# Point mutations in a minibinder against BolA

A tyrosine stands out at the binding site on BolA, a transcriptional regulator from Betaproteobacteria. Its aromatic ring lies on a helical surface that also presents arginine, valine and glutamine, next to a strand and several loops.

Target sequence: MSDLENTPKPEERVDVIRQRLAVLEPIELEVLNDSHLHAQHAGNRDGANHFTVTMRSAKFDGVSRVQRQRMVYELLEDLMPFPIHALALNLSSSDE

Starting minibinder, 94 residues: QPQIERDLQEGFVKQGVSPEEFRKQLAFAMEKAKGVTPEEFFEKVKNNKGLREFLKYFMNAMGQPVDLDDEEDVEVAAFPLFEGLKNIRKAAEQ

Folding the sequences together gives this model.
């Protein structure tokens, strides 16, 4: 209960994720809460969210696709499984 | 059944996997992910036909289809699968 009271409101969760990812100095960053598209008919999913992150960063230059994923998950680890139930990533280097 | 698991089940059912088969596959995948690193889990996916099939359904449900004939694609996708299985376990233990 107290943990849920300290969790960002649904409308704030995108901003929290963006702030966490700012350490990667993104050239492009889009964070979408698309829970309604994946959990269809749930209707009342205030505590569960699916996010899609699209990010381009020079920090990914010369970094394997797997390591890019690892870098992002580590920054968001304490937000899983709540409020992040699922995380879809589209990560690119500056020259992609 | 936690909400994260129900959401995943819906995604599998849309792909023609019965709820019973989903539960069997999920239990198998969760056991393989237990107590290992992401790298160790990828090695299991690489060598296990059932895990590769589960990866396919999982990534389709996520909207990020994987090319099972491209081993780099499989390696990249194994990471979100591993984290998803861990998240389902955490949710179920609450």
């Amino acid at each position: 209960m107290s943990d849920l009271e300290n969790t960002p409101k649904p409308e704030e969760r995108v901003d929290v994720i963006r702030q966490r990812l700012a350490v990667l100095e993104p050239i492009e960053l889009e964070v979408l809460n698309d829970s309604h598209l994946h959990a269809q008919h749930a209707g009342n999913r205030d505590g569960a969210n699916h996010f899609t992150v699209t990010m381009r960063s020079a920090k990914f230059d010369g970094v394997s696709r797997v390591q890019r994923q690892r870098m992002v998950y580590e920054l968001l680890e304490d937000l899983m499984p709540f409020p992040i139930h699922a995380l879809a990533l589209n990560l690119s280097s500056s020259d992609e | 059944q936690p909400q994260i698991e129900r959401d995943l089940q819906e995604g599998f059912v849309k792909q023609g996997v019965s709820p019973e088969e989903f539960r069997k596959q999920l239990a198998f995948a969760m056991e393989k992910a237990k107590g290992v690193t992401p790298e160790e889990f990828f090695e299991k996916v690489k060598n296990n036909k059932g895990l590769r099939e589960f990866l396919k359904y999982f990534m389709n449900a996520m909207g990020q289809p994987v090319d099972l004939d491209d081993e780099e694609d499989v390696e990249v996708a194994a990471f979100p699968l591993f984290e998803g299985l861990k998240n389902i376990r955490k949710a179920a233990e609450q």

All structures and binding effects here are computed rather than measured, and may be mistaken.

At the start, the binder's helix 5 runs across the target's helical residues R65, V66, Q69, R70 and Y73 and reaches its loop residue P81. Binder D73 and E39 form salt bridges with target R65 and R70, respectively. Binder M62 and Q64 meet the target strand from A86 to N90, while binder I4 rests against target H85. Each variant is made from the running best, which is initially the starting design.

## 1. V76L

Scoring V76L suggests poorer predicted binding to the target. The binder's V76, in helix 5, lies against target R65 and hydrogen-bonds through its backbone to target Q69. With leucine, the complex cannot be placed reliably, so the new contacts are unknown. Both side chains are hydrophobic, which points to size or shape as the difficulty. The starting design stays.

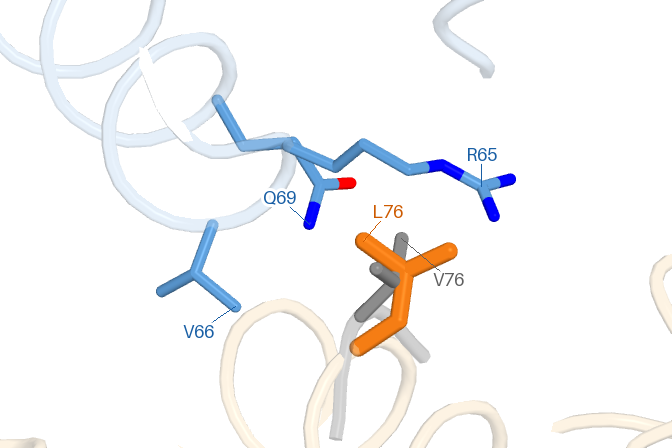
V76L beside target R65, V66 and Q69, with the old side chain in gray, the new one in orange and target residues in blue. Only one of the repeated predictions is pictured each time, with dashes for its possible hydrogen bonds; the text counts only contacts that most of the models share.

## 2. E72S

Applied to this binder, E72S is predicted to benefit binding. The glutamate in helix 5 rests against target R65 without forming a salt bridge, and serine only grazes that arginine. Elsewhere, binder D7 gains a hydrogen bond to target H85, and binder E10 settles against target H41. The local contacts do not explain the gain, though a shorter side chain may let the binder seat differently. E72S is carried forward.

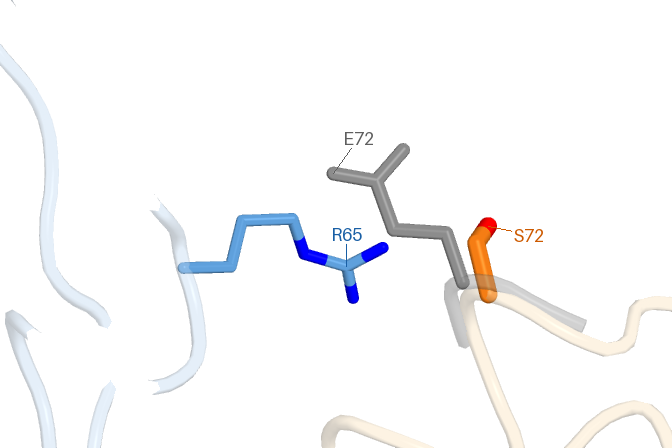
E72S next to target R65.

## 3. G84E

The predicted affinity with G84E exceeds that of the running best. The glycine in helix 5 has no lasting contact with the target, whereas glutamate brushes target H85 and A86. Binder M62 picks up contact with target A88, and binder E10 leaves target H41. With so little new contact at the mutation, the benefit may come from replacing a flexible glycine with a residue that favors helix. G84E is kept.

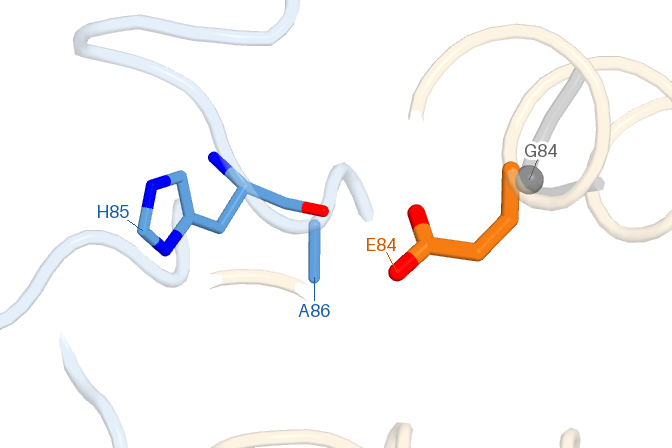
G84E with target H85 and A86.

## 4. M62T

With M62T, the binder likely ranks below the running best. The methionine in helix 4 lies along target A86, L87 and A88, but threonine reaches only A86. Binder Q64 also loses its hydrogen bonds to target L89 and N90. A long nonpolar side chain seems to hold this region against the strand, and rearranged packing around target V66 and R70 does not appear to compensate. Methionine stays.

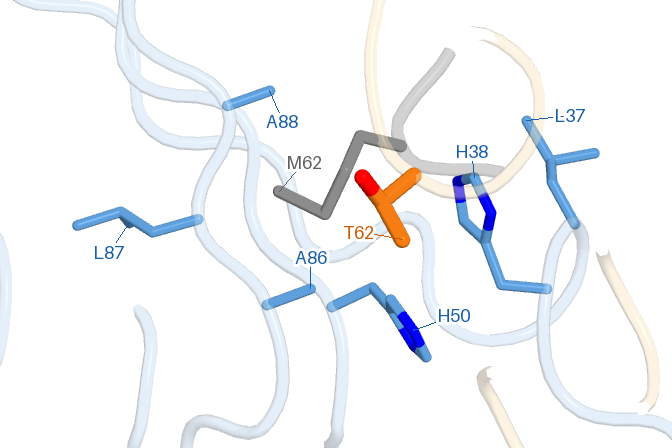
M62T among target residues including H50, A86, L87 and A88.

## 5. Q64Y

Modelling Q64Y suggests far poorer binding. From a binder loop, Q64 contacts target A88 and hydrogen-bonds to target N90 and the backbone of L89. The tyrosine variant yields no trustworthy arrangement of the complex. A slim amide can both donate and accept hydrogen bonds along a strand, and a bulky ring probably cannot reproduce that geometry. The mutation is dropped.

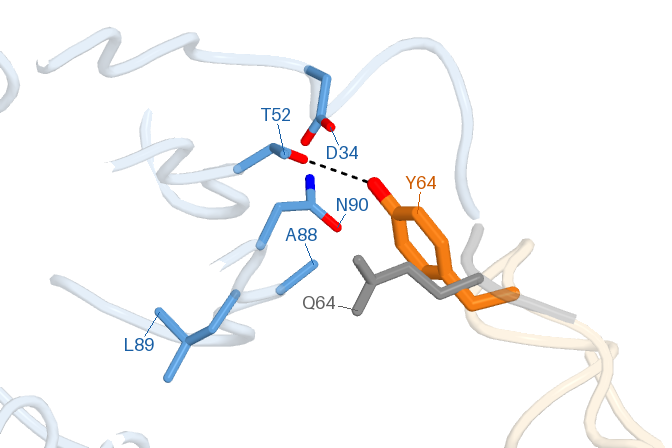
Q64Y near target residues including A88, L89 and N90.

## 6. V76N

V76N is predicted to be highly detrimental to binding. In the running best, the valine sits against target R65 and V66, with its backbone bonded to target Q69. Asparagine leaves the binder's placement uncertain. It is close to valine in size, so its polarity or different branching may be what disturbs the fit. Valine is retained.

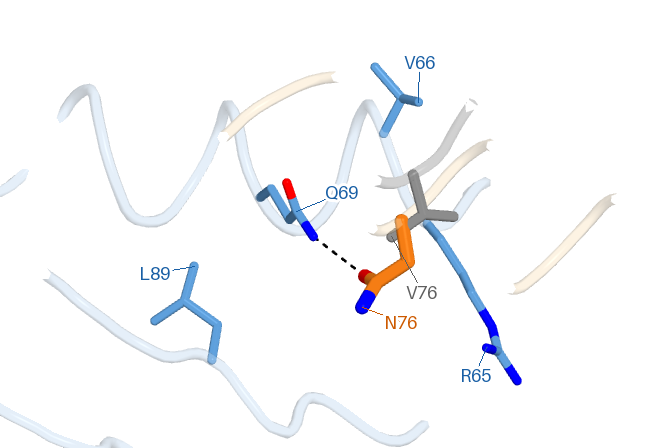
V76N with target R65, V66, Q69 and L89.

## 7. K90M

The computed affinity with K90M trails that of the running best. The lysine in helix 5 lies against target P81 and donates a hydrogen bond to the backbone of target M80. Methionine has similar reach but no donor group, and it only skims these residues. This loop seems to favor a polar tip on the long side chain, and K90 stays.

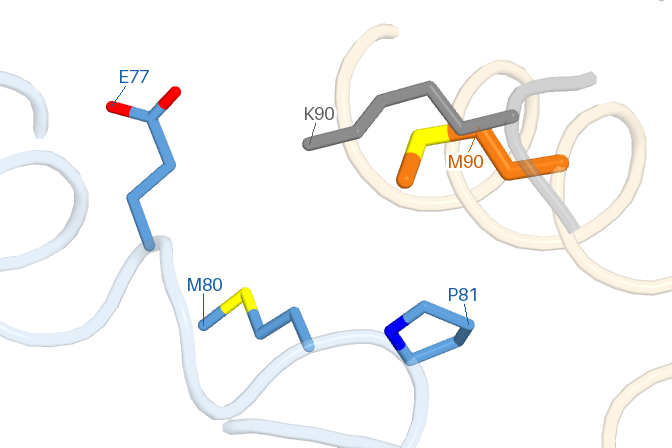
K90M beside target E77, M80 and P81.

## 8. F79L

With F79L, the design is predicted to rank below the running best as a binder. The phenylalanine in helix 5 spans target Q69, R70 and Y73. Leucine keeps Q69 and R70 but no longer reaches the tyrosine. Hydrophobicity alone appears insufficient here, perhaps because it takes a broad ring to cover this stretch of the target helix. F79 remains.

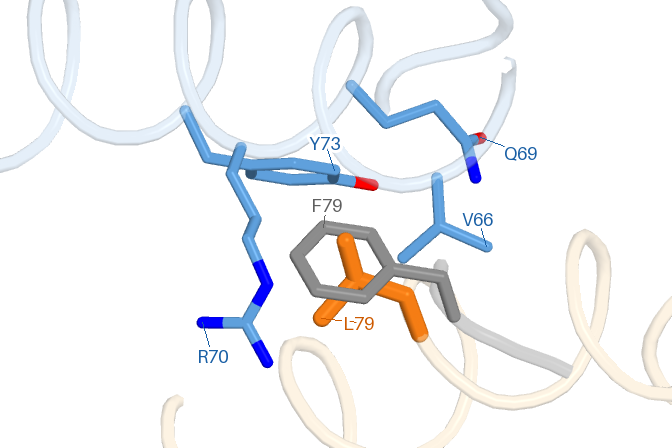
F79L facing target V66, Q69, R70 and Y73.

## 9. E10N

Scoring E10N suggests that predicted binding is essentially unchanged. In the running best, this helix 1 glutamate has only a glancing contact with target H38, and asparagine makes no persistent contact. Binder F79 gains packing against target V66, without a clear overall effect. There seems to be little to lose at binder position 10 in this setting, and the mutation is not adopted.

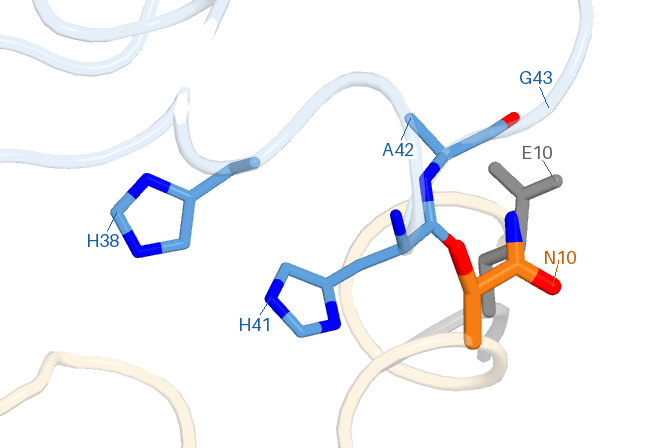
E10N near target H38, H41, A42 and G43.

## 10. P80N

Applied to the running best, P80N is predicted to help binding. The proline in helix 5 scarcely meets target Q69 and Y73, while asparagine hydrogen-bonds to Q69. Binder V76 trades its backbone bond to that glutamine for packing. Binder F79 adds contact with target V66 and binder E10 bonds to target H41, although binder M62 loses target A88.

The gain could come from the new contacts or simply from removing proline, which lacks a backbone amide hydrogen and can distort a helix. P80N joins E72S and G84E in the running best.

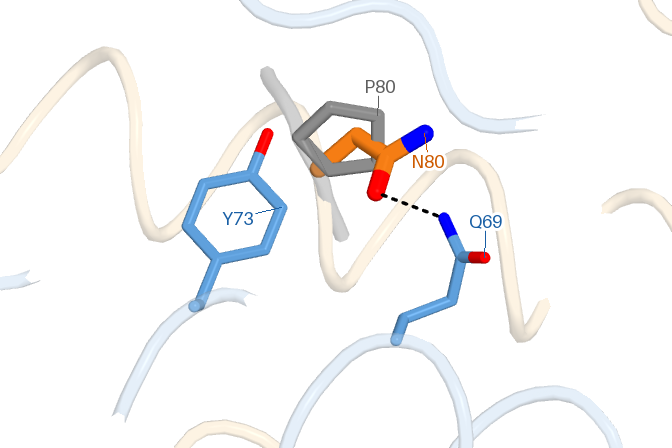
P80N with target Q69 and Y73.

## 11. M62E

The expected affinity with M62E falls short of that of the running best. Methionine covers target A86 and L87, whereas glutamate finds no stable partner. Binder Q64 loses its contact with target A88 and its bond to the L89 backbone, and binder E10 loses its bond to target H41. A charged group probably suits this nonpolar patch poorly. As with threonine, the disruption extends to binder Q64, and M62 stays.

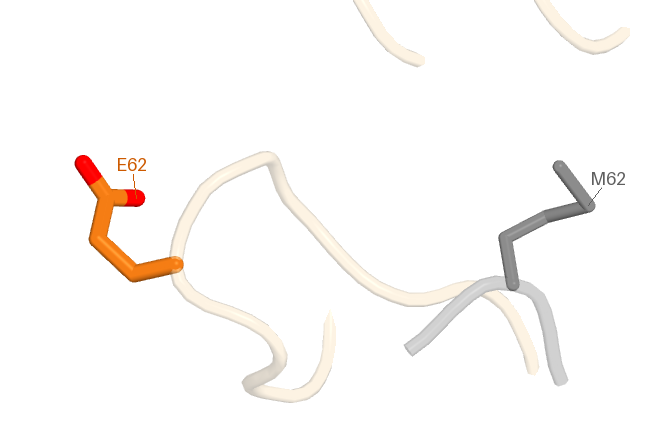
M62E, with the old binder laid onto the new pose and no target residue near enough to draw.

## 12. V76Q

With V76Q, the binder likely ranks far below the running best. Valine now nestles against target R65, V66 and Q69. Glutamine still contacts R65 and Q69, adding a hydrogen bond to the former and a backbone bond to the latter. However, it loses target V66, and binder N80 loses its bond to target Q69. The new polar contacts apparently cannot replace a compact nonpolar fit, and the variant is set aside.

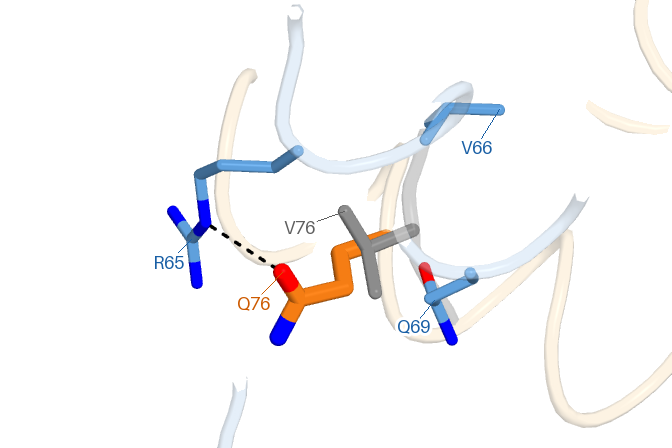
V76Q alongside target R65, V66 and Q69.

## 13. I4D

Evaluating I4D suggests a drop in predicted binding. The isoleucine in helix 1 leans on target H85. Aspartate keeps that contact and adds a hydrogen bond to the histidine, while binder E10 loses its bond to target H41. That loss, or the cost of stripping water from a carboxylate, may outweigh the added bond. Isoleucine is retained.

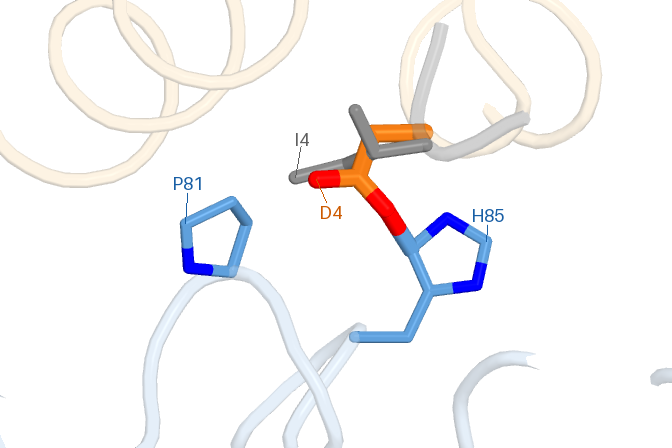
I4D next to target P81 and H85.

## 14. N80V

In this binder, N80V is predicted to be about neutral for binding. Valine gives up the asparagine's hydrogen bond to target Q69 and makes only faint contact with target Q69, Y73 and L87. The bond therefore seems dispensable, which suggests that the earlier gain at this position owes more to the removal of proline. N80 stays in the running best.

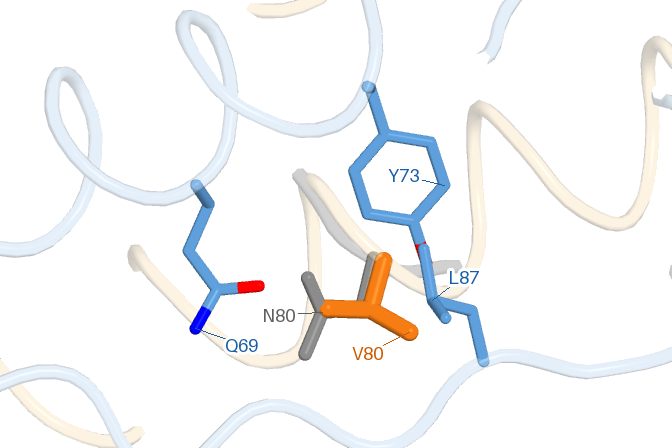
N80V with target Q69, Y73 and L87.

## 15. V76F

The modelled affinity with V76F lags far behind that of the running best. Phenylalanine keeps the valine's contacts with target R65 and Q69 but loses V66. Hydrogen bonds from binder Q64 to target N90 and from binder S72 to target R65, both present in the running best, also disappear. The ring is probably too large for this spot and displaces its neighbors. It is not kept.

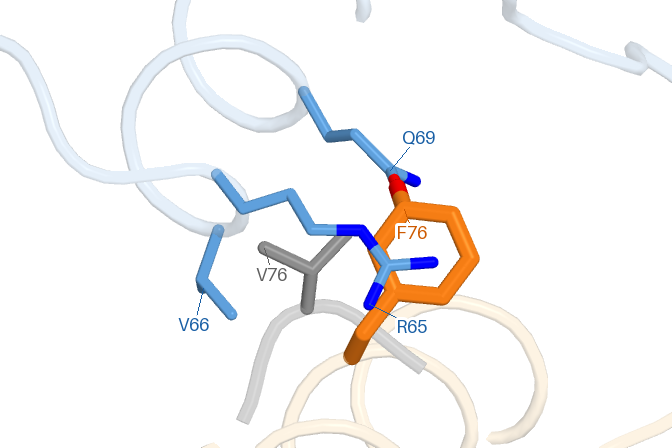
V76F beside target R65, V66 and Q69.

## 16. N87V

With N87V, the binder likely ranks alongside the running best. Asparagine and valine at this helix 5 position both lie against target M80 and P81. Binder E84 gains contact with target A86, while binder D7 loses its hydrogen bond to target H85. A side chain of modest size seems to serve here whether polar or not. The running best is unchanged.

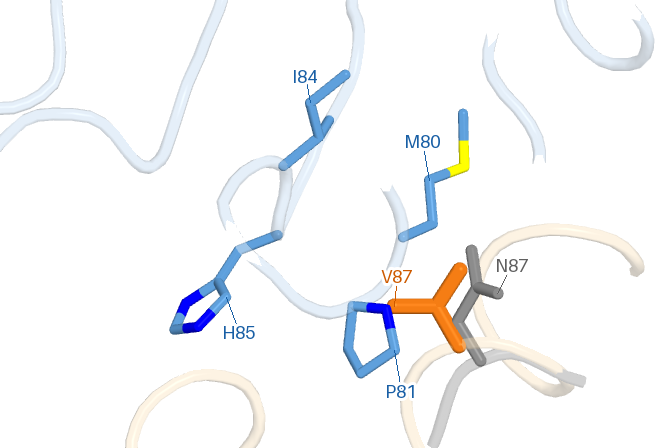
N87V among target M80, P81, I84 and H85.

## 17. F79S

Scoring F79S suggests much poorer predicted binding. The phenylalanine covers target V66, Q69, R70 and Y73, and serine retains only V66. Binder N80 switches its hydrogen bond from target Q69 to Y73, binder V76 regains its backbone bond to Q69, and binder M62 again meets target A88. These adjustments do not appear to replace the ring. Taken with the leucine variant, this suggests that the penalty grows as coverage of the helix shrinks. F79 stays.

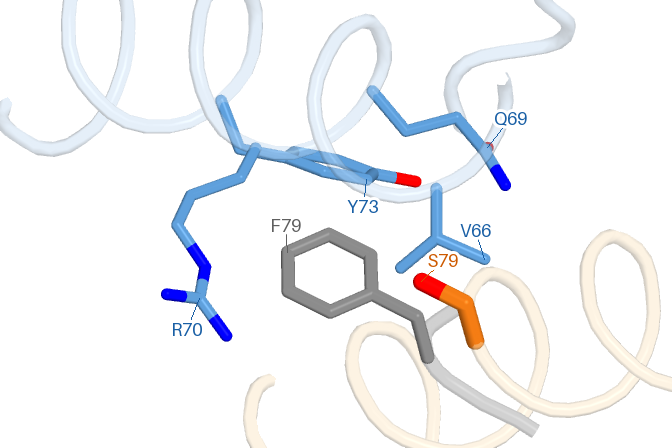
F79S facing target V66, Q69, R70 and Y73.

## 18. V76N

Applied to a running best that now includes P80N, V76N is again predicted to be strongly detrimental to binding. Valine contacts target R65, V66 and Q69, while the asparagine variant gives no dependable model of the complex. The change one helical turn away does not seem to make this position more tolerant. Valine remains.

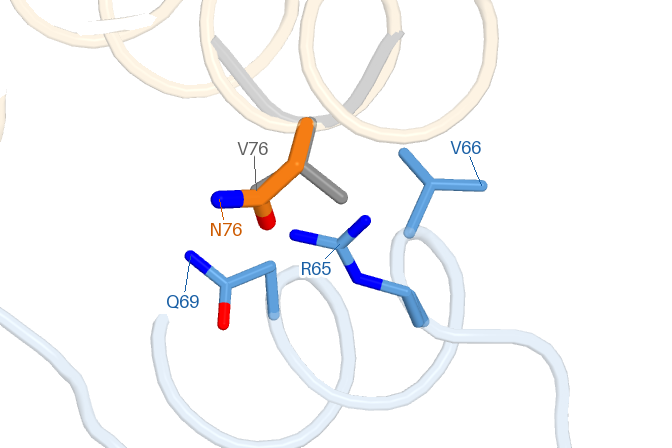
V76N, with the variant laid onto the earlier design's pose beside target R65, V66 and Q69.

## 19. E83G

The predicted affinity with E83G trails that of the running best. The glutamate in helix 5 lies against target Y73, and glycine has no side chain to maintain that contact. Binder M62 regains target A88, apparently without making up the difference. Lost packing on the tyrosine and a more flexible helix are both plausible causes. E83 is kept.

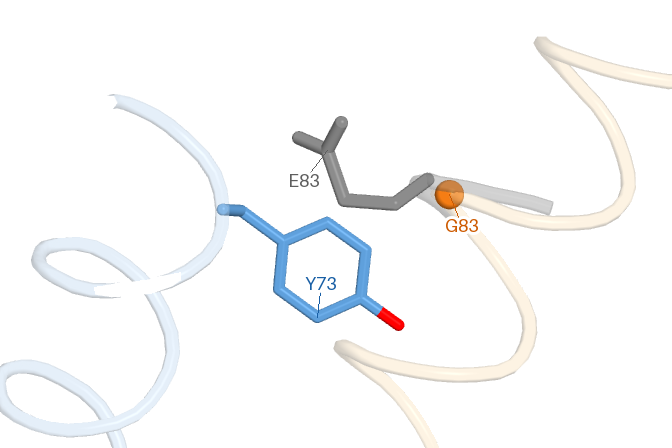
E83G next to target Y73.

## The resulting design

The overall best design carries E72S+G84E+P80N. It is predicted to bind far better than the starting design, and its interface is modelled with confidence.

Final sequence: QPQIERDLQEGFVKQGVSPEEFRKQLAFAMEKAKGVTPEEFFEKVKNNKGLREFLKYFMNAMGQPVDLDDESDVEVAAFNLFEELKNIRKAAEQ

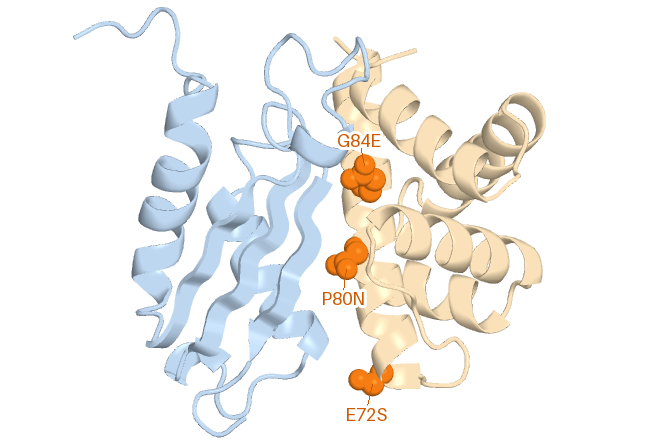
The whole final complex, with the target in pale blue, the binder in pale orange and the side chains that differ from the start as orange spheres.

## What BolA wants from a binder

The predictions favor a close nonpolar fit between binder helix 5 and the target's helical surface. Binder position 76 does best with a compact valine against target R65, V66 and Q69, and position 79 with an aromatic ring that extends to target Y73. Along the target strand, they favor the binder's long nonpolar M62 and the hydrogen-bonding amide of its Q64.

Around this core, the models prefer a hydrophobic residue at binder position 4 against target H85, a side chain at 83 that reaches target Y73, and a long hydrogen-bond donor at 90 for the backbone of target M80. The salt bridges from binder E39 and D73 to target R70 and R65 are present at both start and finish, though no variant tests them. Within helix 5, serine is favored over glutamate at 72, glutamate over glycine at 84, and asparagine over proline at 80, where valine does about as well. Binder positions 10 and 87 tolerate the substitutions tried.

The predictions argue against larger or polar residues at binder position 76, smaller ones at 79, short or charged ones at 62, a bulky ring at 64, and glycine or proline at the helix 5 positions tested. An added hydrogen bond does not by itself improve predicted binding, especially when it comes at the cost of a well-fitted hydrophobic side chain.